Designing an antibody Fv against a DUF433 domain-containing protein

The binder covers a stretch of helix and loop on a DUF433 domain-containing protein, where hydrophobic side chains lie among acidic residues and an arginine. All structures and binding outcomes here come from computation, not measurement.

The target sequence: MTFPRITIDPEVMGGAPCVRQSRVPVATLLAMMAEGMSVTDILTDLPFLDEEDLAEVLNFAADAVRDRAAR

The starting Fv: VH: QVQLVQSGAEVKKPGSSVKVSCKASGGYTRGLIFSWVRQAPGQGLEWMGGIISIFGTTNYAQKFQGRVTITADESTSTAYMELSSLRSEDTAVYYCARLPRYLLYLPDPTFDYLEIWGQGTTVTVSS VL: QSALTQPASVSASPGQSITISCTGTSSDVGYNDYVSWYQQHPGKAPKLLIFDVSIRISGVSHRFSGSKSGNTASLTISGLQAEDEADYYCASTTDSNKLVFGTGTKVTVL

A model of the two together, with the target as the first chain:
Amino acid sequence: MTFPRITIDPEVMGGAPCVRQSRVPVATLLAMMAEGMSVTDILTDLPFLDEEDLAEVLNFAADAVRDRAAR
Amino acid sequence: QVQLVQSGAEVKKPGSSVKVSCKASGGYTRGLIFSWVRQAPGQGLEWMGGIISIFGTTNYAQKFQGRVTITADESTSTAYMELSSLRSEDTAVYYCARLPRYLLYLPDPTFDYLEIWGQGTTVTVSS
Amino acid sequence: QSALTQPASVSASPGQSITISCTGTSSDVGYNDYVSWYQQHPGKAPKLLIFDVSIRISGVSHRFSGSKSGNTASLTISGLQAEDEADYYCASTTDSNKLVFGTGTKVTVL
Repeated sequence: MTFPRITIDPEVMGGAPCVRQSRVPVATLLAMMAEGMSVTDILTDLPFLDEEDLAEVLNFAADAVRDRAAR
Repeated sequence: QVQLVQSGAEVKKPGSSVKVSCKASGGYTRGLIFSWVRQAPGQGLEWMGGIISIFGTTNYAQKFQGRVTITADESTSTAYMELSSLRSEDTAVYYCARLPRYLLYLPDPTFDYLEIWGQGTTVTVSS
Repeated sequence: QSALTQPASVSASPGQSITISCTGTSSDVGYNDYVSWYQQHPGKAPKLLIFDVSIRISGVSHRFSGSKSGNTASLTISGLQAEDEADYYCASTTDSNKLVFGTGTKVTVL
């Protein structure tokens, strides 16, 4: 799968996957969800994001988990 | 949606102190990061300092070090800014603002951009 | 900590483009990409437009764009409209984790 909303840059957050060209890691967004923040709560906290950004974050994470388990 | 509601206008005498409150409501209000910014009449914005509410960690602008105290009550999602030894040049509108919560999950939390602002509190210092 | 330097005022006619500079030092604007821009209409609280140099907040018009080179950040407003008449402030996070604002720029639409 391709993830056009996810950026991996060695100079940003140590190369951790981040949403858009920001410094917000995918892992950070997942931690916020795991703490019980709703989509609305997260978009209020990060108003430059939209629902498709969060969906792609989840799809990216799902893909990473599938790839890890297959290896 | 998160809103920041500040306490009402204050009139103070020189040499006294003022304490302004800032309550976050709506949306997700736990573990907020607050900053305080002031603006004297006809002047620019001036950052005073901030607090990471859940840790009580503060950082102050050098100009206000020793006169400003920023605190927070996590149970009420309320931040406070107290400015002591007031002078006439402290007459200003005092804003609280919230930084995005995602900063708490970074290895080195920073005081950065101010995404949500309170309505402002006018403090007038006159004899 | 010194305020970041901005021009005091900039003016242009509707439909034109303007650029507001924000000059700091290697300890703030030049230190990292934590640069943000705020719009303030008279009597109102400031409103965040752009952060991390160039990232627009959702709902902010694509007419607003940000860039940075060295110790100078820039906000460009293209297709200037009457409602863009306001004060504009940059801000930068220093190498000591403090926020510093620019001196502010009044934009006038002629």

H: and L: mark the binder's heavy and light chains, and unprefixed residues are the target's. Numbering is sequential along each chain. Every variant is made from the incumbent, the best design so far.

How does H:Gly27Asp/H:Tyr102Leu/L:Phe51Leu/L:Asp52Ser compare with the starting design in affinity? It is predicted to fall short and is dropped. Originally, H:Tyr102 in CDR-H3 nestles among Val24, Thr28, Met32 and Leu46, framework L:Phe51 meets Phe48, L:Asp52 in CDR-L2 pairs with Arg23, and H:Gly27 grazes Asp41. Smaller side chains and a missing charge may cost binding, but the variant has no reliably modelled pose.

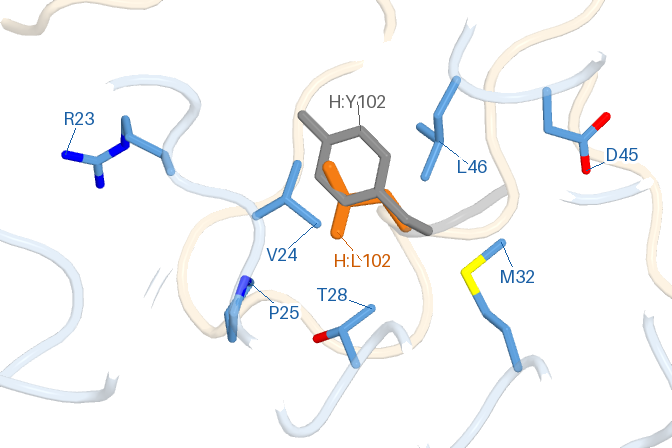
H:Tyr102Leu, old side chain gray and new orange, with target residues including Val24, Met32 and Leu46 in blue. Each close-up shows one of several predicted models, with close polar atoms joined by dashes; the text counts only contacts that most of the models share.

Would H:Tyr28Ser/H:Tyr105Phe/H:Asp112Arg/L:Tyr31Arg compromise the binder's hold? Yes, the predicted hold weakens, so the incumbent stays. The mutations remove the groups with which H:Tyr28 in CDR-H1 and H:Tyr105 in CDR-H3 hydrogen-bond to Glu35, and reverse the charge of H:Asp112, a salt-bridge partner of Arg23. L:Tyr31 has no lasting contact to lose. With the new arrangement uncertain, no single mutation can be blamed.

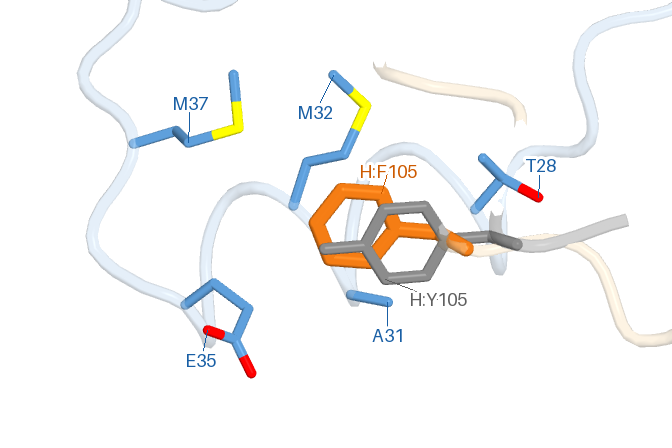
H:Tyr105Phe with Thr28, Ala31, Met32 and Glu35.

What is the net effect of H:Arg30His/H:Pro100Lys on binding? A predicted net loss, and neither is kept. H:Arg30 in CDR-H1 forms a salt bridge with Glu35, while H:Pro100 brushes Asp45. Histidine is mostly uncharged, and replacing proline could loosen CDR-H3, though no dependable structure confirms either explanation.

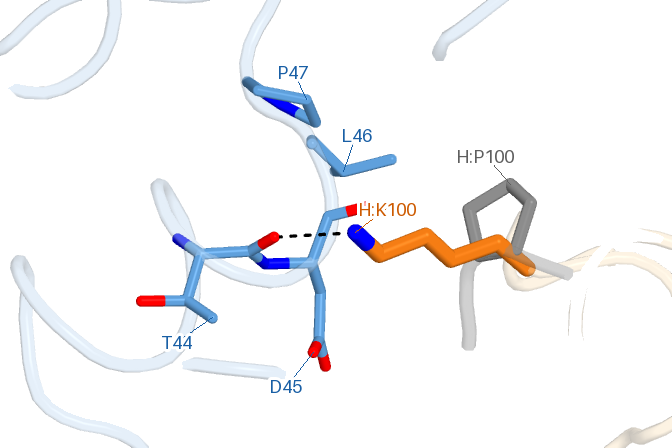
H:Pro100Lys with Thr44, Asp45, Leu46 and Pro47.

Which binds more tightly, H:Tyr102Asp/H:Tyr113Asn or the incumbent? The incumbent is predicted to, and it remains. Both CDR-H3 tyrosines reach Leu46, H:Tyr113 only faintly. The variant cannot be placed with confidence, but a short, charged aspartate seems ill suited to the largely hydrophobic patch around H:Tyr102.

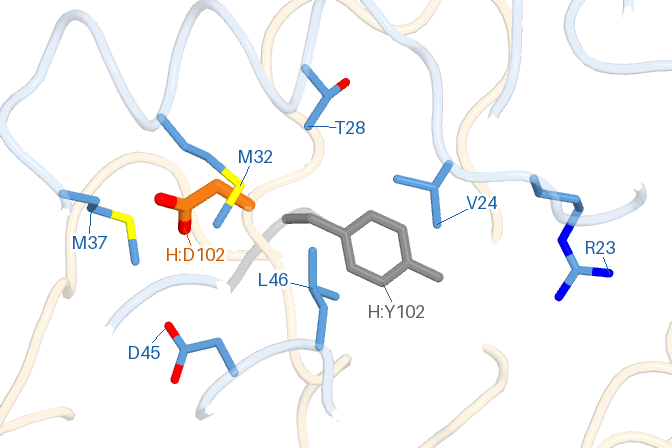
H:Tyr102Asp with Val24, Met32, Asp45 and Leu46.

What does H:Tyr28Ile/H:Tyr102Gln/L:Phe51Tyr/L:Ser58Tyr do to affinity? It reduces predicted affinity and is discarded. The heavy chain gives up rings that lie against Met37 and Met32, while the light chain alters its Phe48 contact and loses the serine that hydrogen-bonds to Pro47's backbone. Lost aromatic packing is a plausible cause, but the new contacts are unresolved.

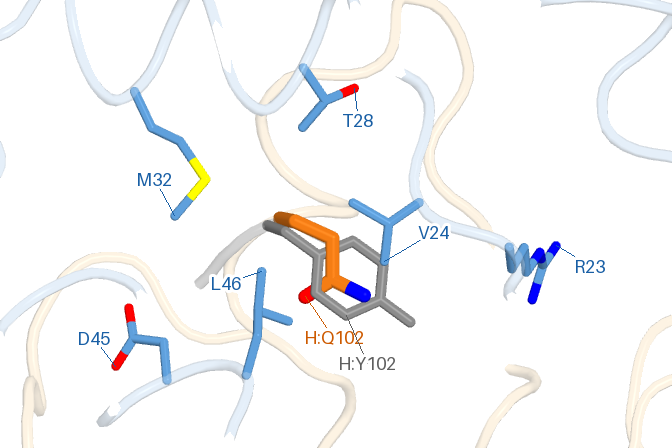
H:Tyr102Gln with Val24, Thr28, Met32 and Leu46.

How does H:Tyr28Ser/H:Arg30Ser/H:Glu115Thr/L:Tyr34Phe compare with the incumbent? Its predicted affinity matches closely, so the incumbent stands. The serines give up both CDR-H1 bonds to Glu35, and H:Tyr102 loses Thr28. L:Phe34 rests against Arg23 like the tyrosine it replaces. In CDR-H3, H:Thr115 meets Pro47 and removes a negative charge near Asp45, relief that may offset the losses.

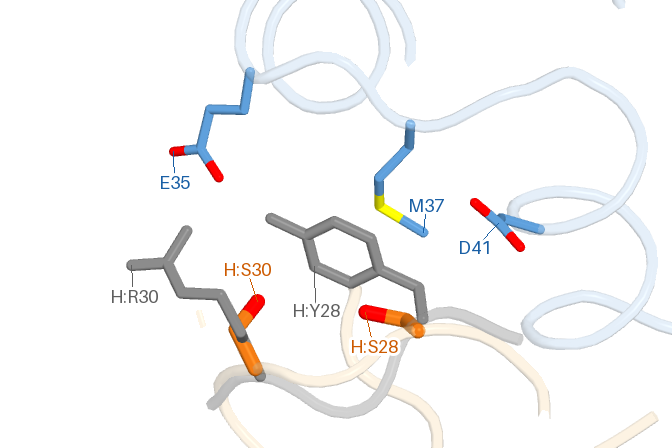
H:Tyr28Ser/H:Arg30Ser with Glu35, Met37 and Asp41.

Would H:Arg101Glu loosen the binder's grip? Yes, according to the prediction, so arginine stays. This CDR-H3 residue forms a salt bridge with Glu35, leans on Met37 and hydrogen-bonds through its backbone to Asp45. The variant yields no trustworthy pose, but glutamate is probably repelled by those two acids.

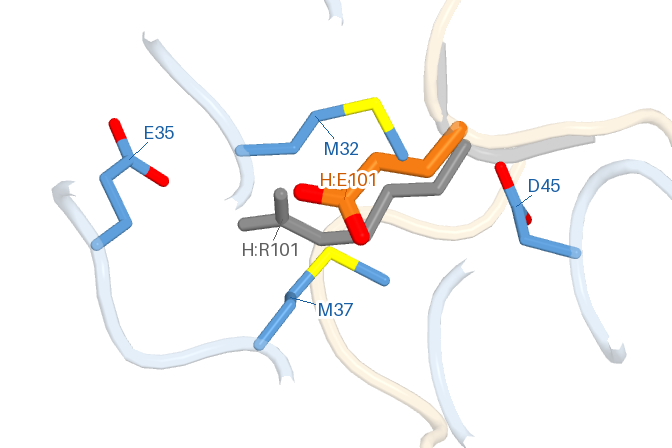
H:Arg101Glu with Met32, Glu35, Met37 and Asp45.

What is the net effect of H:Glu115Thr/L:Asp52Glu? A predicted gain in binding, making this variant the incumbent. H:Thr115 only grazes Pro47, but the like-charge pairing with Asp45 is gone. L:Glu52 rests against Arg23 without the aspartate's salt bridge, and L:Tyr34 loses its Arg23 contact. Reduced repulsion is the likelier explanation, although the two mutations are not separated.

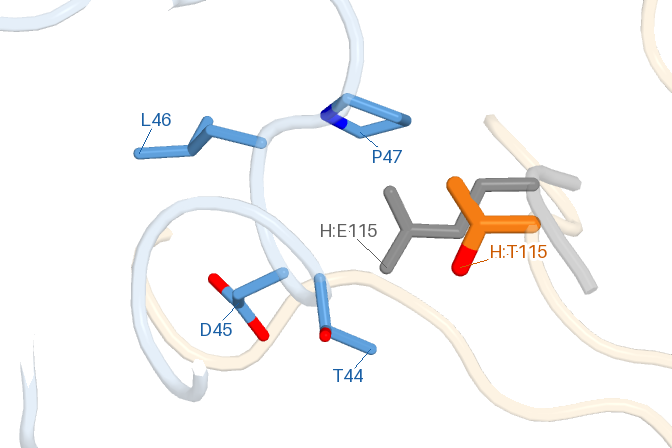
H:Glu115Thr with Thr44, Asp45, Leu46 and Pro47.

Which binds more tightly, H:Tyr28Trp or the incumbent? The variant is predicted to, and it takes over. Tryptophan keeps the tyrosine's packing against Met37 and Asp41 and its backbone hydrogen bond to Asp41, while also reaching Glu35 and Gly36. Elsewhere, L:Glu52 gains Ser22. The larger ring probably helps by covering more of this helix and loop surface.

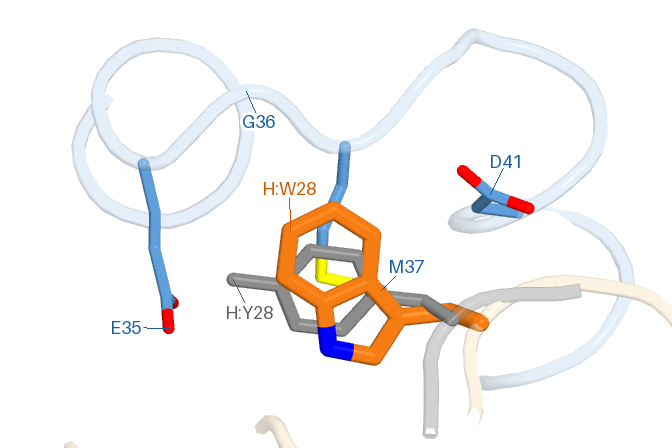
H:Tyr28Trp with Glu35, Gly36, Met37 and Asp41.

What does L:Ser58Lys do to affinity? It leaves predicted affinity about the same and is not adopted. This CDR-L2 position loses its side-chain hydrogen bond to Pro47's backbone but keeps the bond between the two backbones, suggesting that the hydroxyl adds little.

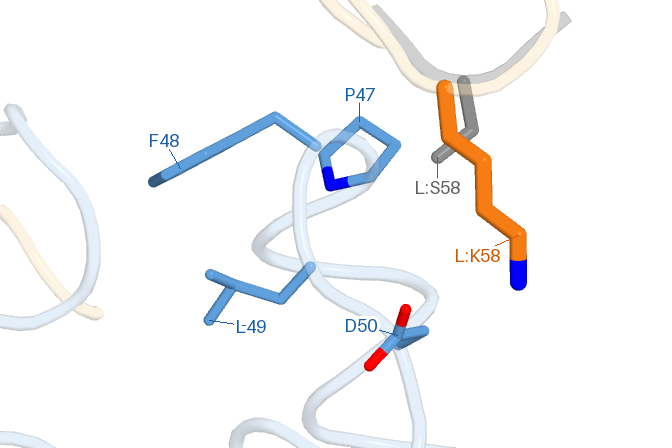
L:Ser58Lys with Pro47, Phe48, Leu49 and Asp50.

How does H:Ile116Phe measure up to the incumbent? The two match closely in predicted affinity, and isoleucine stays. At the end of CDR-H3, phenylalanine turns a glancing touch on Thr44 into real packing. However, H:Trp28 loses its Glu35 contact and its backbone bond to Asp41, so the changes may cancel.

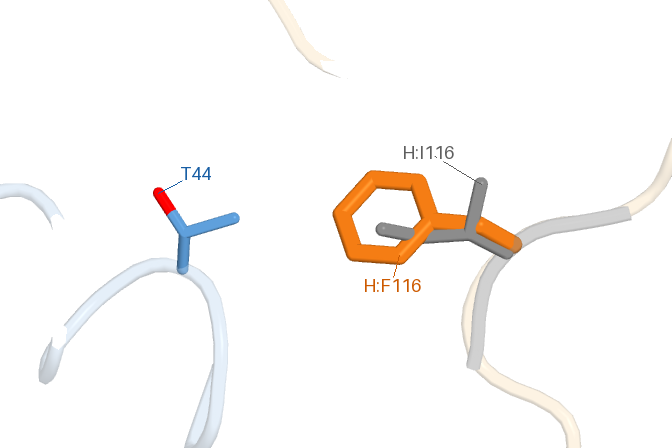
H:Ile116Phe with Thr44.

Would H:Gly56Asp/L:Phe51Trp compromise the hold? Unlikely; the hold is predicted to tighten, and both mutations are carried forward. Where phenylalanine meets only Phe48, L:Trp51 spans Leu46 too, though H:Leu106 loses Pro25. The mutated CDR-H2 position makes no stable contact before or after. Broader hydrophobic coverage may explain the gain, but an indirect role for H:Asp56 remains possible.

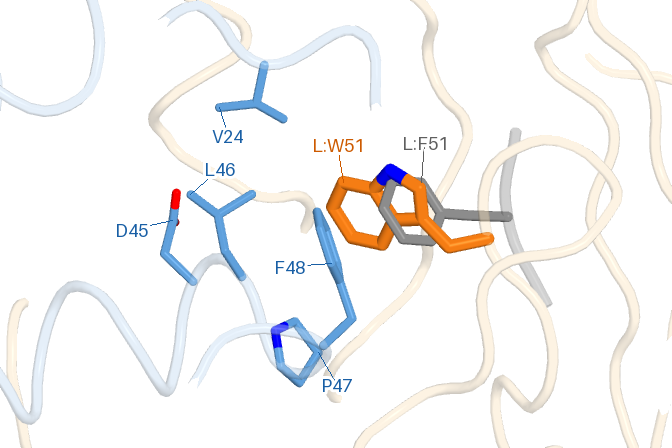
L:Phe51Trp with Leu46, Pro47 and Phe48.

What is the net effect of H:Pro109Leu/L:Asn32Gly? Essentially none on predicted binding, so the incumbent is unchanged. These CDR-H3 and CDR-L1 positions do not steadily engage the target in either form. L:Tyr34 regains Arg23 without evident benefit.

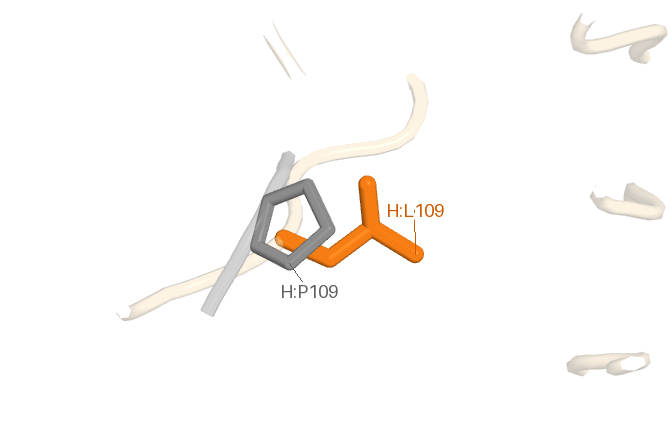
H:Pro109Leu, with no target residue near enough to draw.

Which binds more tightly, H:Pro109Leu/H:Thr110Tyr/H:Asp112Pro/L:Ser54Asn or the incumbent? The prediction favors the variant, which becomes the incumbent. None of these positions holds a steady contact before or after, since H:Asp112 has already lost its original salt bridge. Elsewhere, L:Trp51 adds Pro47. Moving a proline might reshape CDR-H3, but the mutated residues' contacts do not explain the gain.

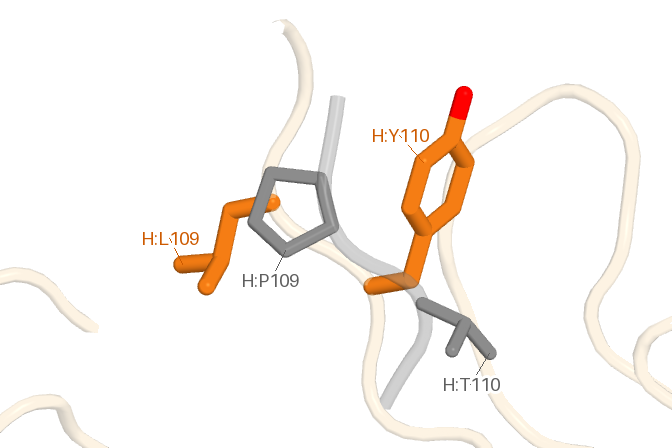
H:Pro109Leu/H:Thr110Tyr, with no target residue near enough to draw.

What does H:Trp28Thr/H:Ser53Ala/L:Trp51Phe/L:Glu52Asp do to affinity? It sharply reduces predicted affinity and is rejected. H:Thr28 hydrogen-bonds to Asp41 but abandons Gly36 and Met37. L:Phe51 keeps only Phe48, which L:Ile55 loses. L:Asp52 merely skims Ser22 and Arg23, whereas the incumbent's glutamate now forms a salt bridge with Arg23 and hydrogen-bonds to its backbone. H:Ser53Ala involves no steady contact. Shorter side chains probably surrender more than CDR-H3 gains through added contacts, including a salt bridge from H:Arg98 to Asp45.

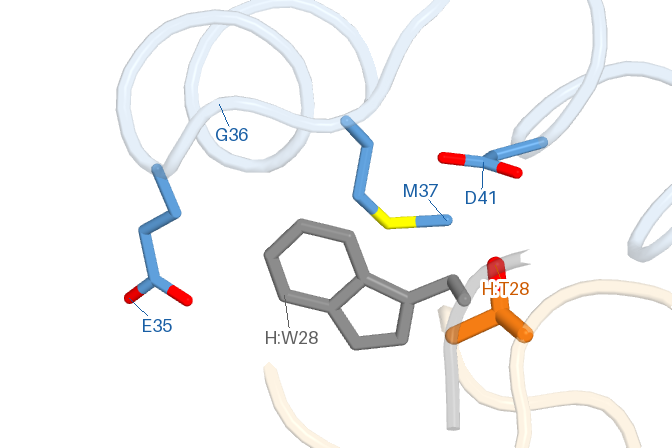
H:Trp28Thr with Glu35, Gly36, Met37 and Asp41.

Which design is best overall? The one carrying H:Tyr28Trp/H:Gly56Asp/H:Pro109Leu/H:Thr110Tyr/H:Asp112Pro/H:Glu115Thr and L:Phe51Trp/L:Asp52Glu/L:Ser54Asn. It is predicted to bind far better than the start, with a confidently modelled interface.

Its sequence: VH: QVQLVQSGAEVKKPGSSVKVSCKASGGWTRGLIFSWVRQAPGQGLEWMGGIISIFDTTNYAQKFQGRVTITADESTSTAYMELSSLRSEDTAVYYCARLPRYLLYLPDLYFPYLTIWGQGTTVTVSS VL: QSALTQPASVSASPGQSITISCTGTSSDVGYNDYVSWYQQHPGKAPKLLIWEVNIRISGVSHRFSGSKSGNTASLTISGLQAEDEADYYCASTTDSNKLVFGTGTKVTVL

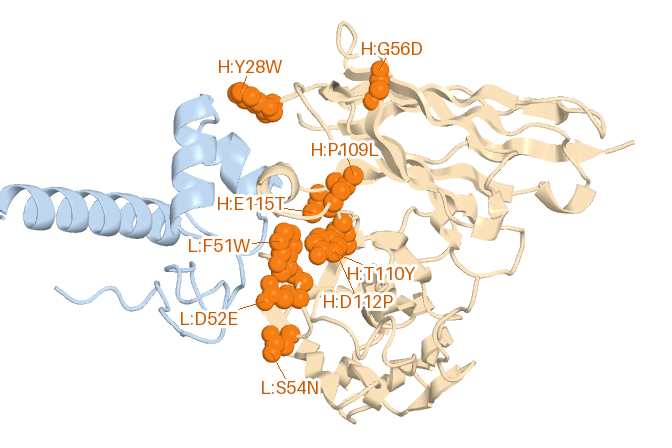
The final complex, target pale blue and binder pale orange, with side chains that differ from the start as orange spheres.

What does this target want from a binder? The predictions favor broad aromatic side chains: H:Trp28 over Gly36, Met37 and Asp41, L:Trp51 across Leu46, Pro47 and Phe48, and H:Tyr102 and H:Tyr105 against Thr28 and Met32, with H:Tyr105 also hydrogen-bonding to Glu35. They also favor compatible charges, with positive H:Arg101 at Glu35, negative L:Glu52 at Arg23 and neutral H:Thr115 in place of an acid near Asp45. Among these preferences, only H:Trp28 and H:Arg101 rest on single mutations.

The predictions argue against placing acids beside Glu35 or Asp45 and, in general, against shrinking the interface aromatics. An added contact alone, such as phenylalanine against Thr44, need not improve predicted binding when others slip.